The target was a DUF1036 domain-containing protein from a Vulcanimicrobiota bacterium.

Target sequence: MKLGLITALAALVLGASLYPSPAAAAFTVCNSTTYGVVNVAYAVTWRDSNNQPYGESQGWWAIDPDTCKIILKNDISAYTVYIYAFANSDPTNRWWGGTNNYCLDPHLKFLYHGDAMDAPCNAGKSFGMRYIDTGSQSTYTYYLYN

Starting antibody Fv, numbered sequentially along each chain: VH: EVKLHQSGAELVNPGASVKISCKAPGYDVTSYYIEWVKQRPGHGLEWIGEIYEYYGIINYNEKFKDKATFTADTSSNTAYMQLSSLTSDDSAVYYCAKNSFDYWGQGTTVTVSS VL: DIELTQSPSSMYASLGERVTITCKASQDVQVFLNWFQQKPGKSPKTLIYHAAMLDDGVPSRFSGSGSGQDYSLIISSLEFEDMGIYYCLQSSDTTYTFGGGTKLELK

A model of the two together, with the target as the first chain:
């Protein structure tokens, strides 16, 4: 219940006895690069029923070559999803981002709630993040390529 | 640059408890991981555990599970570590740090007298 | 728990010398390996995170390398201000562990 704004969105899974359980809603990132381990962080934004904006950012996941990791274990259909990633072998020249600035902690791990949307960042540092068009699906897999 | 502020040095009797405070002006300490670290001369640094009050996350190093208790108070914007049943082995400098050690407190020296 | 073994436990080095400190993990830590410097009477300060990323304001003579279980901190040309104790930390597991430290002193 204390997973911040995400705990209110925990999916209620119905109808499990007659069917295989539905695949858990998730945002998955796969490392299809030749650059070795890639570290990934996400930011997500959404609005509540009163149209109030919320955001969250979390990191870091290390993803081995040719493997995938679930980095957000929720129904993502109401989220706008962003990522930032970098290859450990060459973080200055091998990174995946964009023009959408959010606050991430560059160090080990973090989980920022409203602070993820600060400009300038009160916590962490500003990273230009890549928008991921999930098509409002409840689950989505994104592939990192060279 | 933001620094974490810890409570002052403590001289305490064996068997007593002590409560160390940690504040960060300009930051809501309940809205981040707060890490706790022990440093004894000759023993280096030991991770005690962490708390993220907003999310209700508390993780203890198993070695300290029966020694340390973490709390945080949103009304005072303060994180706390209580050390119980103090012995001479608990004499150390204790640090708090924010979010994966990006900011450290100045340290709190706890001395357990005989 | 993941055990980190630092080598050497202490050393003397001359100004301008290249210094290498190693940290070996008991299992793969997937580059979640950090390096800290602690000068006498001061709090620790982050030097390196994610095995090789320099923290802001850290002089370029510091570098980190490694993967899997084997990691190194390198000072390319030792300066007087680099004296102190160096620690590695792994954060790949839910329980973080520090190495035993390396005390670096000038000859």

All structures and effects on binding were computed, and none was tested by experiment.

The first mutant combined heavy-chain Ser31Glu with light-chain Phe32Trp and Asp55Glu, and its interface was predicted to bind worse. Trp32 reached more of the target, including Asn39 and Phe86, and Glu55 kept the hydrogen bond to target His107. However, the antibody shifted, and heavy-chain residues 31, 27 and 99 lost hydrogen bonds to target His113, Asn122 and Asp105, respectively. The starting design remained the current lead.

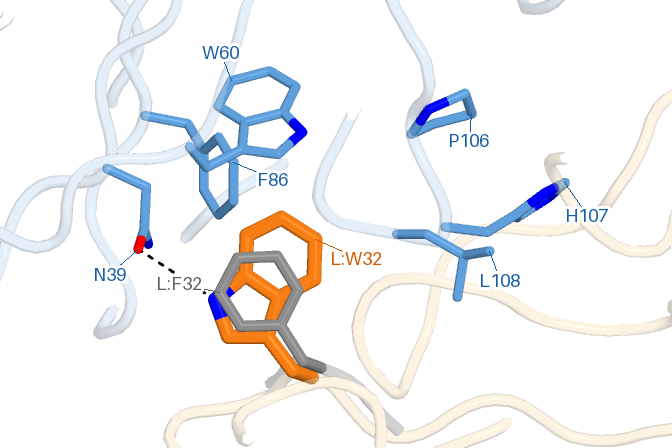
Light-chain Phe32Trp is shown near target Asn39, Trp60 and Phe86 (blue), with the old side chain gray, the new one orange and the old binder laid onto the new pose. Throughout, dashed lines are the polar contacts of just the one model drawn; only those that persist from model to model count as bonds in the text.

Modelled binding after heavy-chain Gly26Tyr, Tyr32Arg and Tyr54Leu was far weaker. Gly26 had made no lasting contact, but Tyr32 had rested against target Tyr112, Asp115 and Ala123, and Tyr54 against target His113. No reliable complex emerged, so losing those two rings was only a plausible explanation.

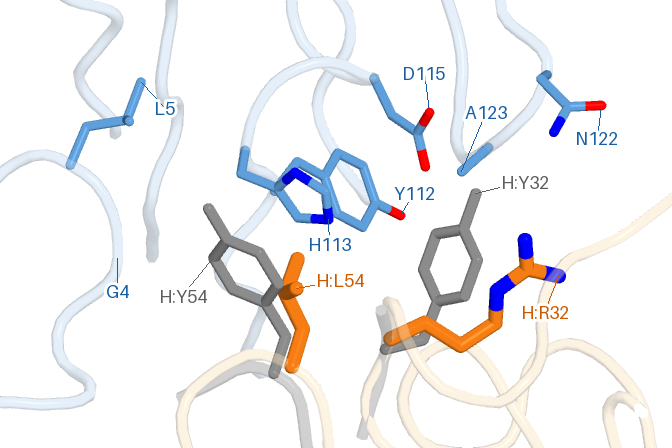
Heavy-chain Tyr32Arg and Tyr54Leu are overlaid on the earlier pose near target Tyr112, His113 and Asp115.

With light-chain Asn34Trp, predicted affinity for the target fell sharply. Asn34 had touched target Leu108, and the mutant could not be placed with confidence. The bulky indole probably needed more room than this site offered.

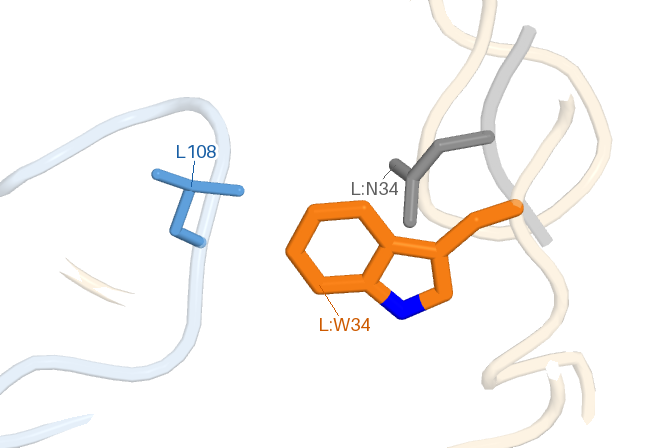
Light-chain Asn34Trp is shown beside target Leu108.

For the mutant carrying heavy-chain Tyr33Phe and Asp102Thr with light-chain Asp56Lys, the interface was predicted to bind far worse, and its geometry was uncertain. Tyr33 had contacted target Lys109 and Phe110, while Asp102 had sat near the like charge of target Asp105. Any relief of that repulsion may have been outweighed by reversing the charge of Asp56, the salt-bridge partner of target Lys125.

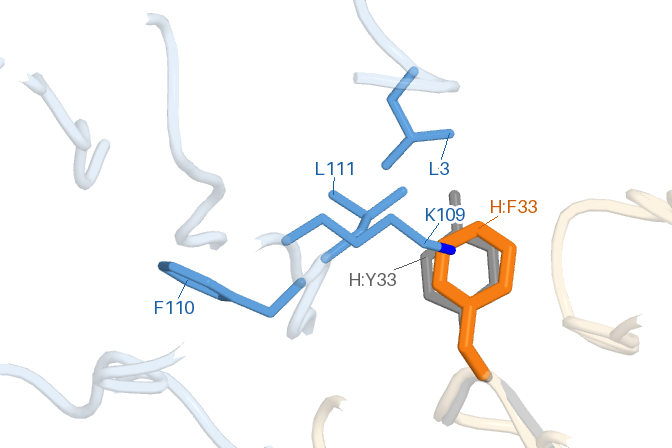
Heavy-chain Tyr33Phe is shown near target Lys109, Phe110 and Leu111.

Computed binding after heavy-chain Tyr32Phe alone was much weaker. The swap kept the ring but removed the hydroxyl, suggesting that the hydrogen bond from Tyr32 to target Asp115 had helped anchor the starting design. No dependable structure was available to confirm this.

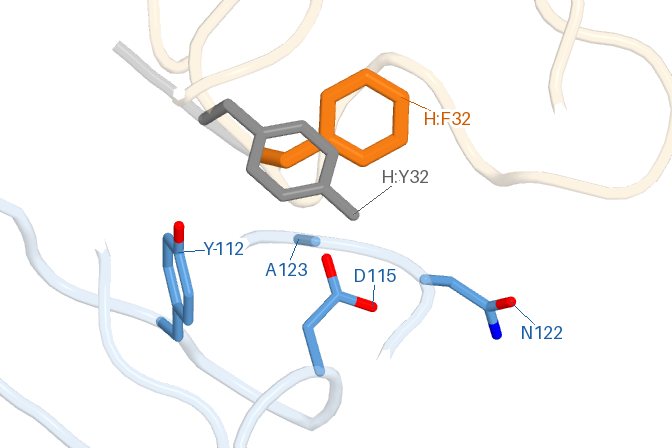
Heavy-chain Tyr32Phe is shown among target Tyr112, Asp115 and Ala123.

With light-chain Val31Asn and Phe32Trp, predicted affinity rose. Val31 had leaned on target Asn88, which Asn31 only brushed. Phe32 had contacted target Trp60 and Ala62, whereas Trp32 spanned target Asn39, Trp60, Phe86 and Leu108 and hydrogen-bonded to Asn39. A broad ring with an NH donor seemed suited to this partly polar, partly hydrophobic patch, though the first mutant showed that it did not guarantee a gain. This double mutant became the current lead.

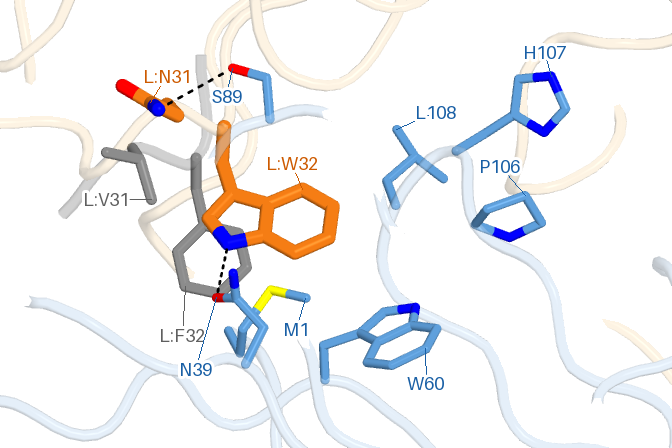
Light-chain Phe32Trp and Val31Asn are shown near target Asn39, Trp60, Ser89 and Leu108.

For the heavy-chain Ser31Glu mutant, the interface was predicted to bind better. Both serine and glutamate hydrogen-bonded to target His113, so the contacts did not explain the gain, although the longer side chain may have reached its partner more comfortably. The swap was carried forward.

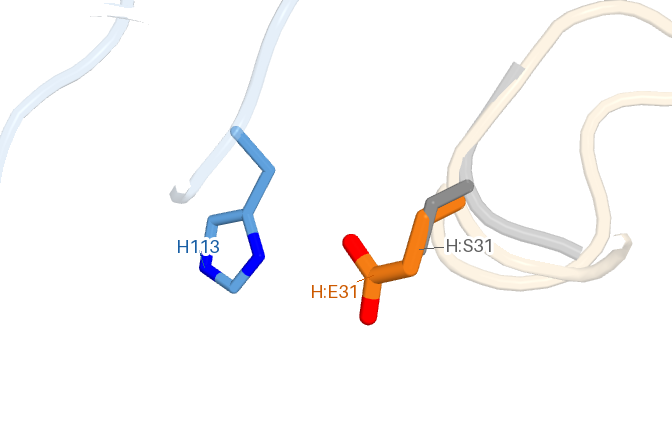
Heavy-chain Ser31Glu is shown beside target His113.

Modelled binding after light-chain Asp55Glu, Ser92Asp and Thr94Asp was stronger. Glu55, one carbon longer than aspartate, kept the hydrogen bond to target His107 and added a salt bridge to target Lys125. Position 92 still made no steady contact, and position 94 still only grazed target Lys109. Elsewhere, light-chain Asn31 gained a hydrogen bond to the target Asn88 backbone, while light-chain Gln30 lost one to target Asp64. The salt bridge was a likely contributor, but was not isolated. All three swaps joined the current lead, which now held every swap from the first mutant, a sign that their value depended on context.

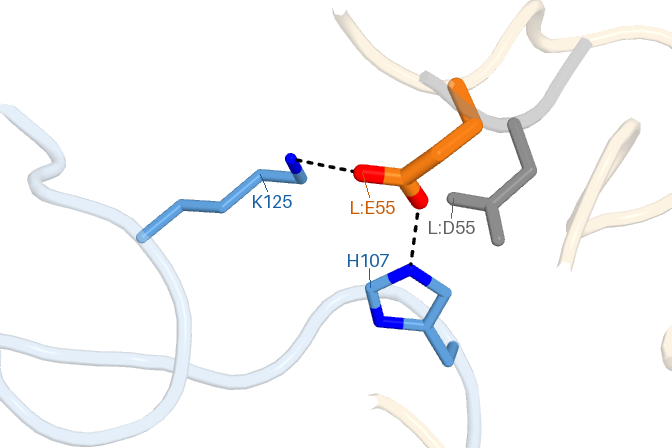
Light-chain Asp55Glu is shown with target His107 and Lys125.

With heavy-chain Phe101Trp, predicted affinity stayed about where it was. Either ring lay against target Leu108. Heavy-chain Tyr32 gained contact with target Ala116 and Ala123, while heavy-chain Ser100 parted from Leu108. The extra bulk appeared tolerated without benefit and was not kept.

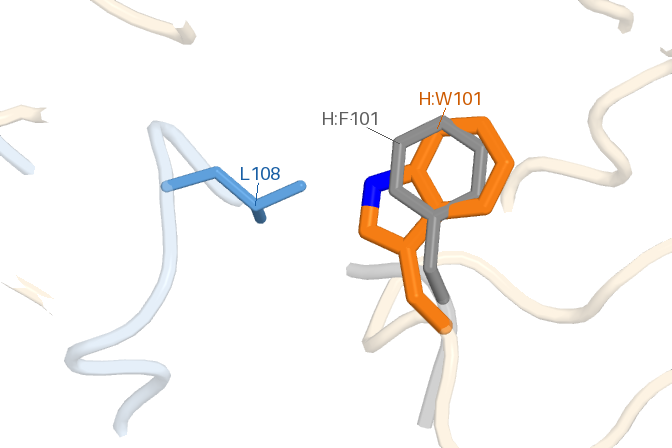
Heavy-chain Phe101Trp is shown beside target Leu108.

For the heavy-chain Tyr54Arg and Ile57Leu mutant, the interface was expected to bind far worse. Tyr54 had both packed against and hydrogen-bonded to target His113, but arginine found no stable partner. Position 57 remained marginal. Heavy-chain Glu31 and Tyr52 also lost hydrogen bonds to target His113 and Leu111, respectively, suggesting that these neighbouring contacts supported one another.

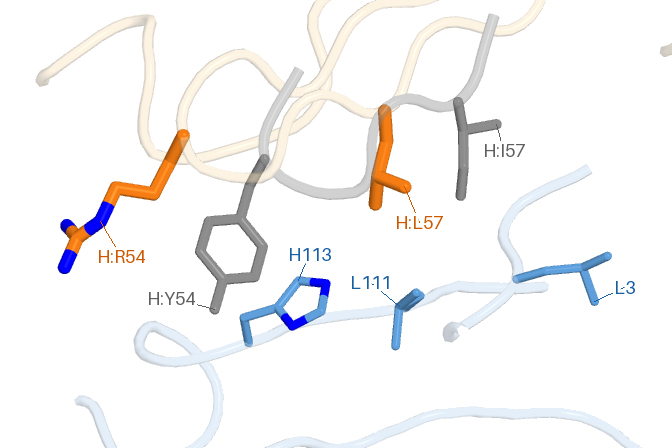
Heavy-chain Tyr54Arg and Ile57Leu are shown near target Leu111 and His113.

Computed binding after heavy-chain Tyr32Phe, Tyr52Arg and Ser100Asn was far weaker. Tyr52 had pressed against target Leu111 and hydrogen-bonded to the backbone of Leu111 and His113, whereas arginine merely skimmed Leu111. Asn100 kept serine's hydrogen bond to target Asp105 but lost contact with target His107. Position 32 scarcely reached target Asp115 before or after. The loss at position 52 was the most visible, though any of the swaps could have contributed.

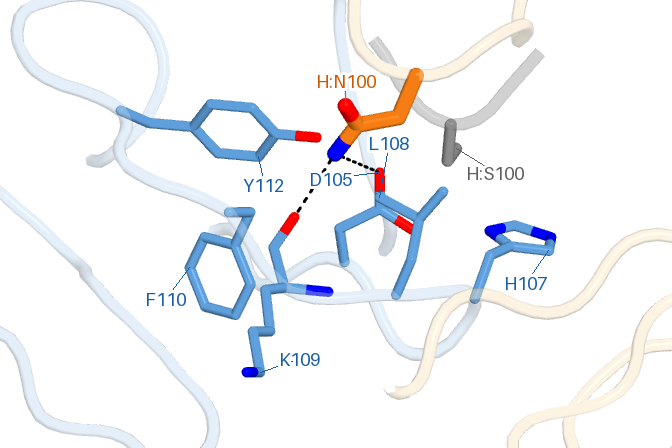
Heavy-chain Ser100Asn is shown near target Asp105, His107 and Leu108.

With light-chain Gln30Asn, predicted affinity was essentially unchanged. This residue hydrogen-bonded to target Asn88 through its own backbone in both designs, which probably made side-chain length unimportant. The current lead kept glutamine.

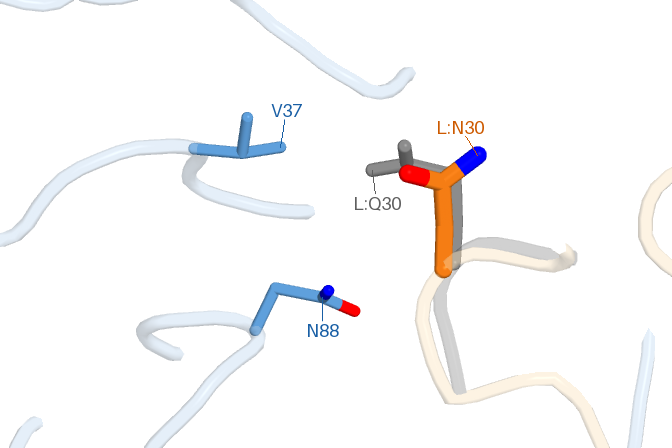
Light-chain Gln30Asn is shown with target Val37 and Asn88.

For the heavy-chain Glu31Gln mutant, the interface was predicted to bind about as well as before. The neutral amide preserved the hydrogen bond to target His113, implying that reach and polarity mattered more here than negative charge. Glutamate was retained.

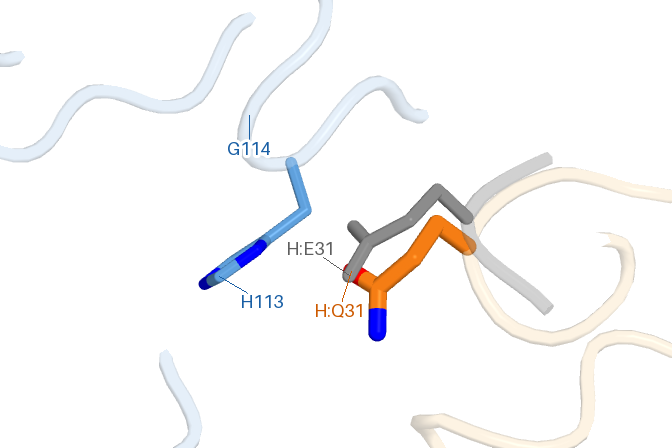
Heavy-chain Glu31Gln is shown near target His113 and Gly114.

Modelled binding after heavy-chain Asp102Lys and light-chain Asp94Met was weaker. Lys102 removed the like-charge pairing with target Asp105 but formed no salt bridge in its place. Position 94 traded a glancing contact with target Lys109 for one with target Lys2, and heavy-chain Ser100 came away from target His107. These small changes did not clearly account for the decline.

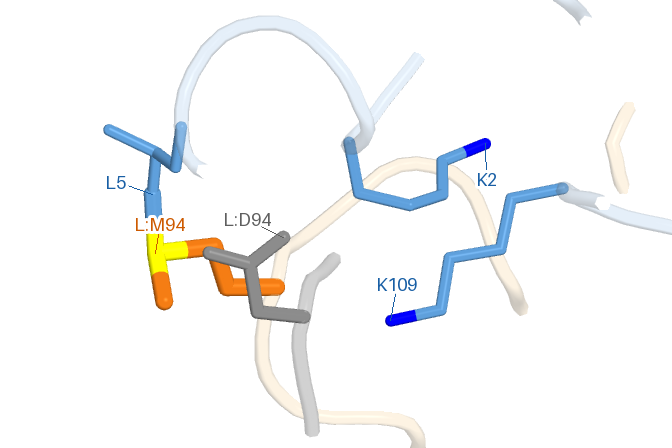
Light-chain Asp94Met is shown near target Lys2, Leu5 and Lys109.

With heavy-chain Tyr54His and light-chain Glu55Ile, predicted affinity fell steeply. His54 still touched target His113, but without tyrosine's hydrogen bond. Ile55 rested on target His107, unable to supply glutamate's hydrogen bond there or its salt bridge to target Lys125. Packing apparently could not replace these polar contacts, even with new hydrogen bonds from heavy-chain Asn99 and Asp102.

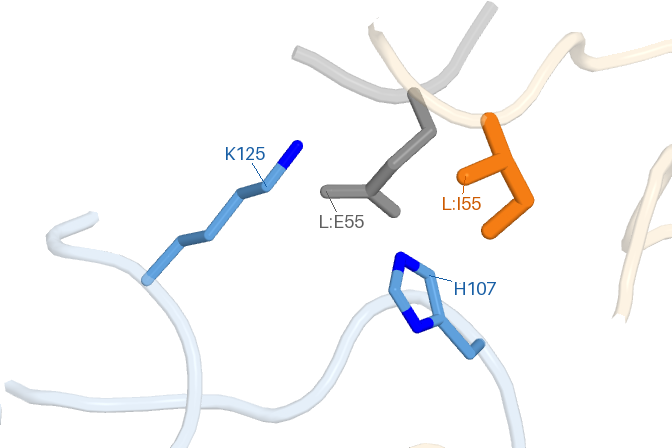
Light-chain Glu55Ile is shown with target His107 and Lys125.

For the heavy-chain Tyr33Ile and Tyr52Trp mutant, the interface was predicted to bind much worse. Ile33 settled against target Phe110 and Leu111, where tyrosine had made little contact. Trp52, however, lost the hydrogen bonds to the target backbone at Leu111 and His113 and only grazed target Gln58. Heavy-chain Glu31 also lost its bond to His113. Like the earlier arginine, tryptophan seemed unable to reproduce tyrosine's fit.

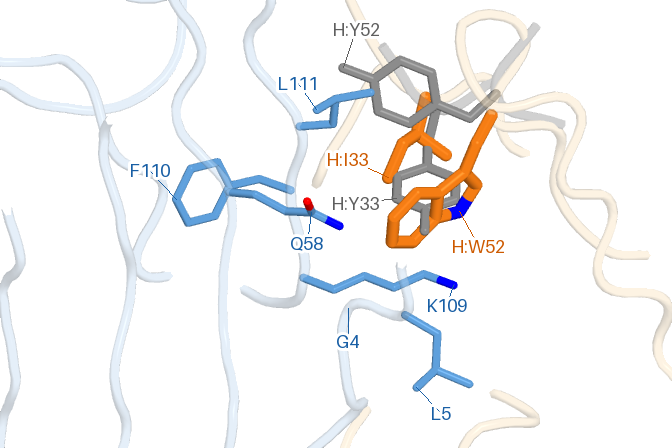
Heavy-chain Tyr52Trp and Tyr33Ile are shown near target Gln58, Phe110 and Leu111, with the old binder laid onto the new pose.

Computed binding after heavy-chain Tyr32Phe with light-chain Trp32Phe and Glu55Asp was far weaker. The heavy-chain phenylalanine picked up target Ala123. The smaller light-chain ring kept target Trp60 but left Asn39, Phe86, His107 and Leu108 for Trp61, Ala62 and Lys109. Asp55 held target His107 but no longer reached Lys125. The antibody shifted, and light-chain Gln30, Asn31 and Asn34 lost hydrogen bonds, suggesting that the larger light-chain residues had helped hold it in position.

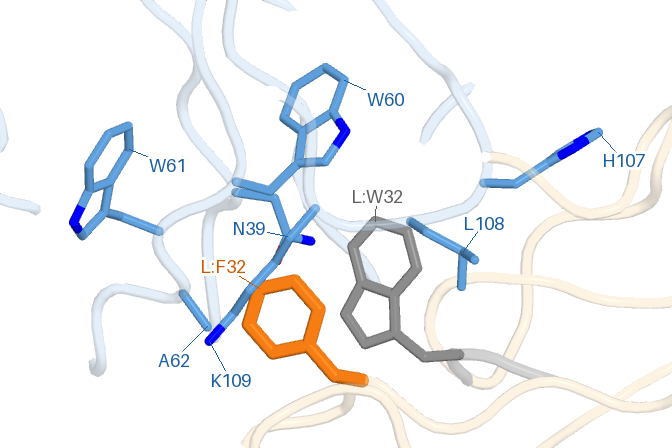
Light-chain Trp32Phe is shown near target Asn39, Trp60, Ala62 and Leu108.

The best design carried heavy-chain Ser31Glu and light-chain Val31Asn, Phe32Trp, Asp55Glu, Ser92Asp and Thr94Asp. It was predicted to bind far better than the start, with a confidently modelled interface.

Final sequence: VH: EVKLHQSGAELVNPGASVKISCKAPGYDVTEYYIEWVKQRPGHGLEWIGEIYEYYGIINYNEKFKDKATFTADTSSNTAYMQLSSLTSDDSAVYYCAKNSFDYWGQGTTVTVSS VL: DIELTQSPSSMYASLGERVTITCKASQDVQNWLNWFQQKPGKSPKTLIYHAAMLEDGVPSRFSGSGSGQDYSLIISSLEFEDMGIYYCLQSDDDTYTFGGGTKLELK

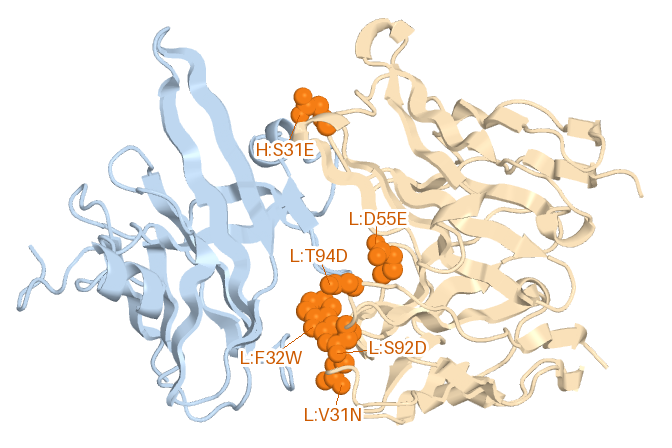
The final complex is shown with the target pale blue, the binder pale orange and the side chains that differ from the start as orange spheres.

The predictions favored a binder that gripped the target stretch from Asp105 to His113 with both chains. On the light-chain side, they favored tryptophan at 32, alongside Asn31, to cover target Trp60, Phe86 and Leu108. They also favored glutamate at 55, long enough to link target His107 and Lys125, with an acidic neighbour at 56. On the heavy-chain side, they favored tyrosines at 52 and 54 to pack and hydrogen-bond around target Leu111 and His113, glutamate or glutamine at 31 facing His113, and either phenylalanine or tryptophan at 101 against target Leu108.

The clearest swaps to avoid were a bulky ring at light-chain 34 and removal of the heavy-chain Tyr32 hydroxyl, even though that tyrosine made little contact in the final model. Evidence from combined swaps also argued against replacing heavy-chain Tyr52 or Tyr54, shrinking light-chain Trp32, shortening light-chain Glu55 or removing the negative charges that faced target Lys125.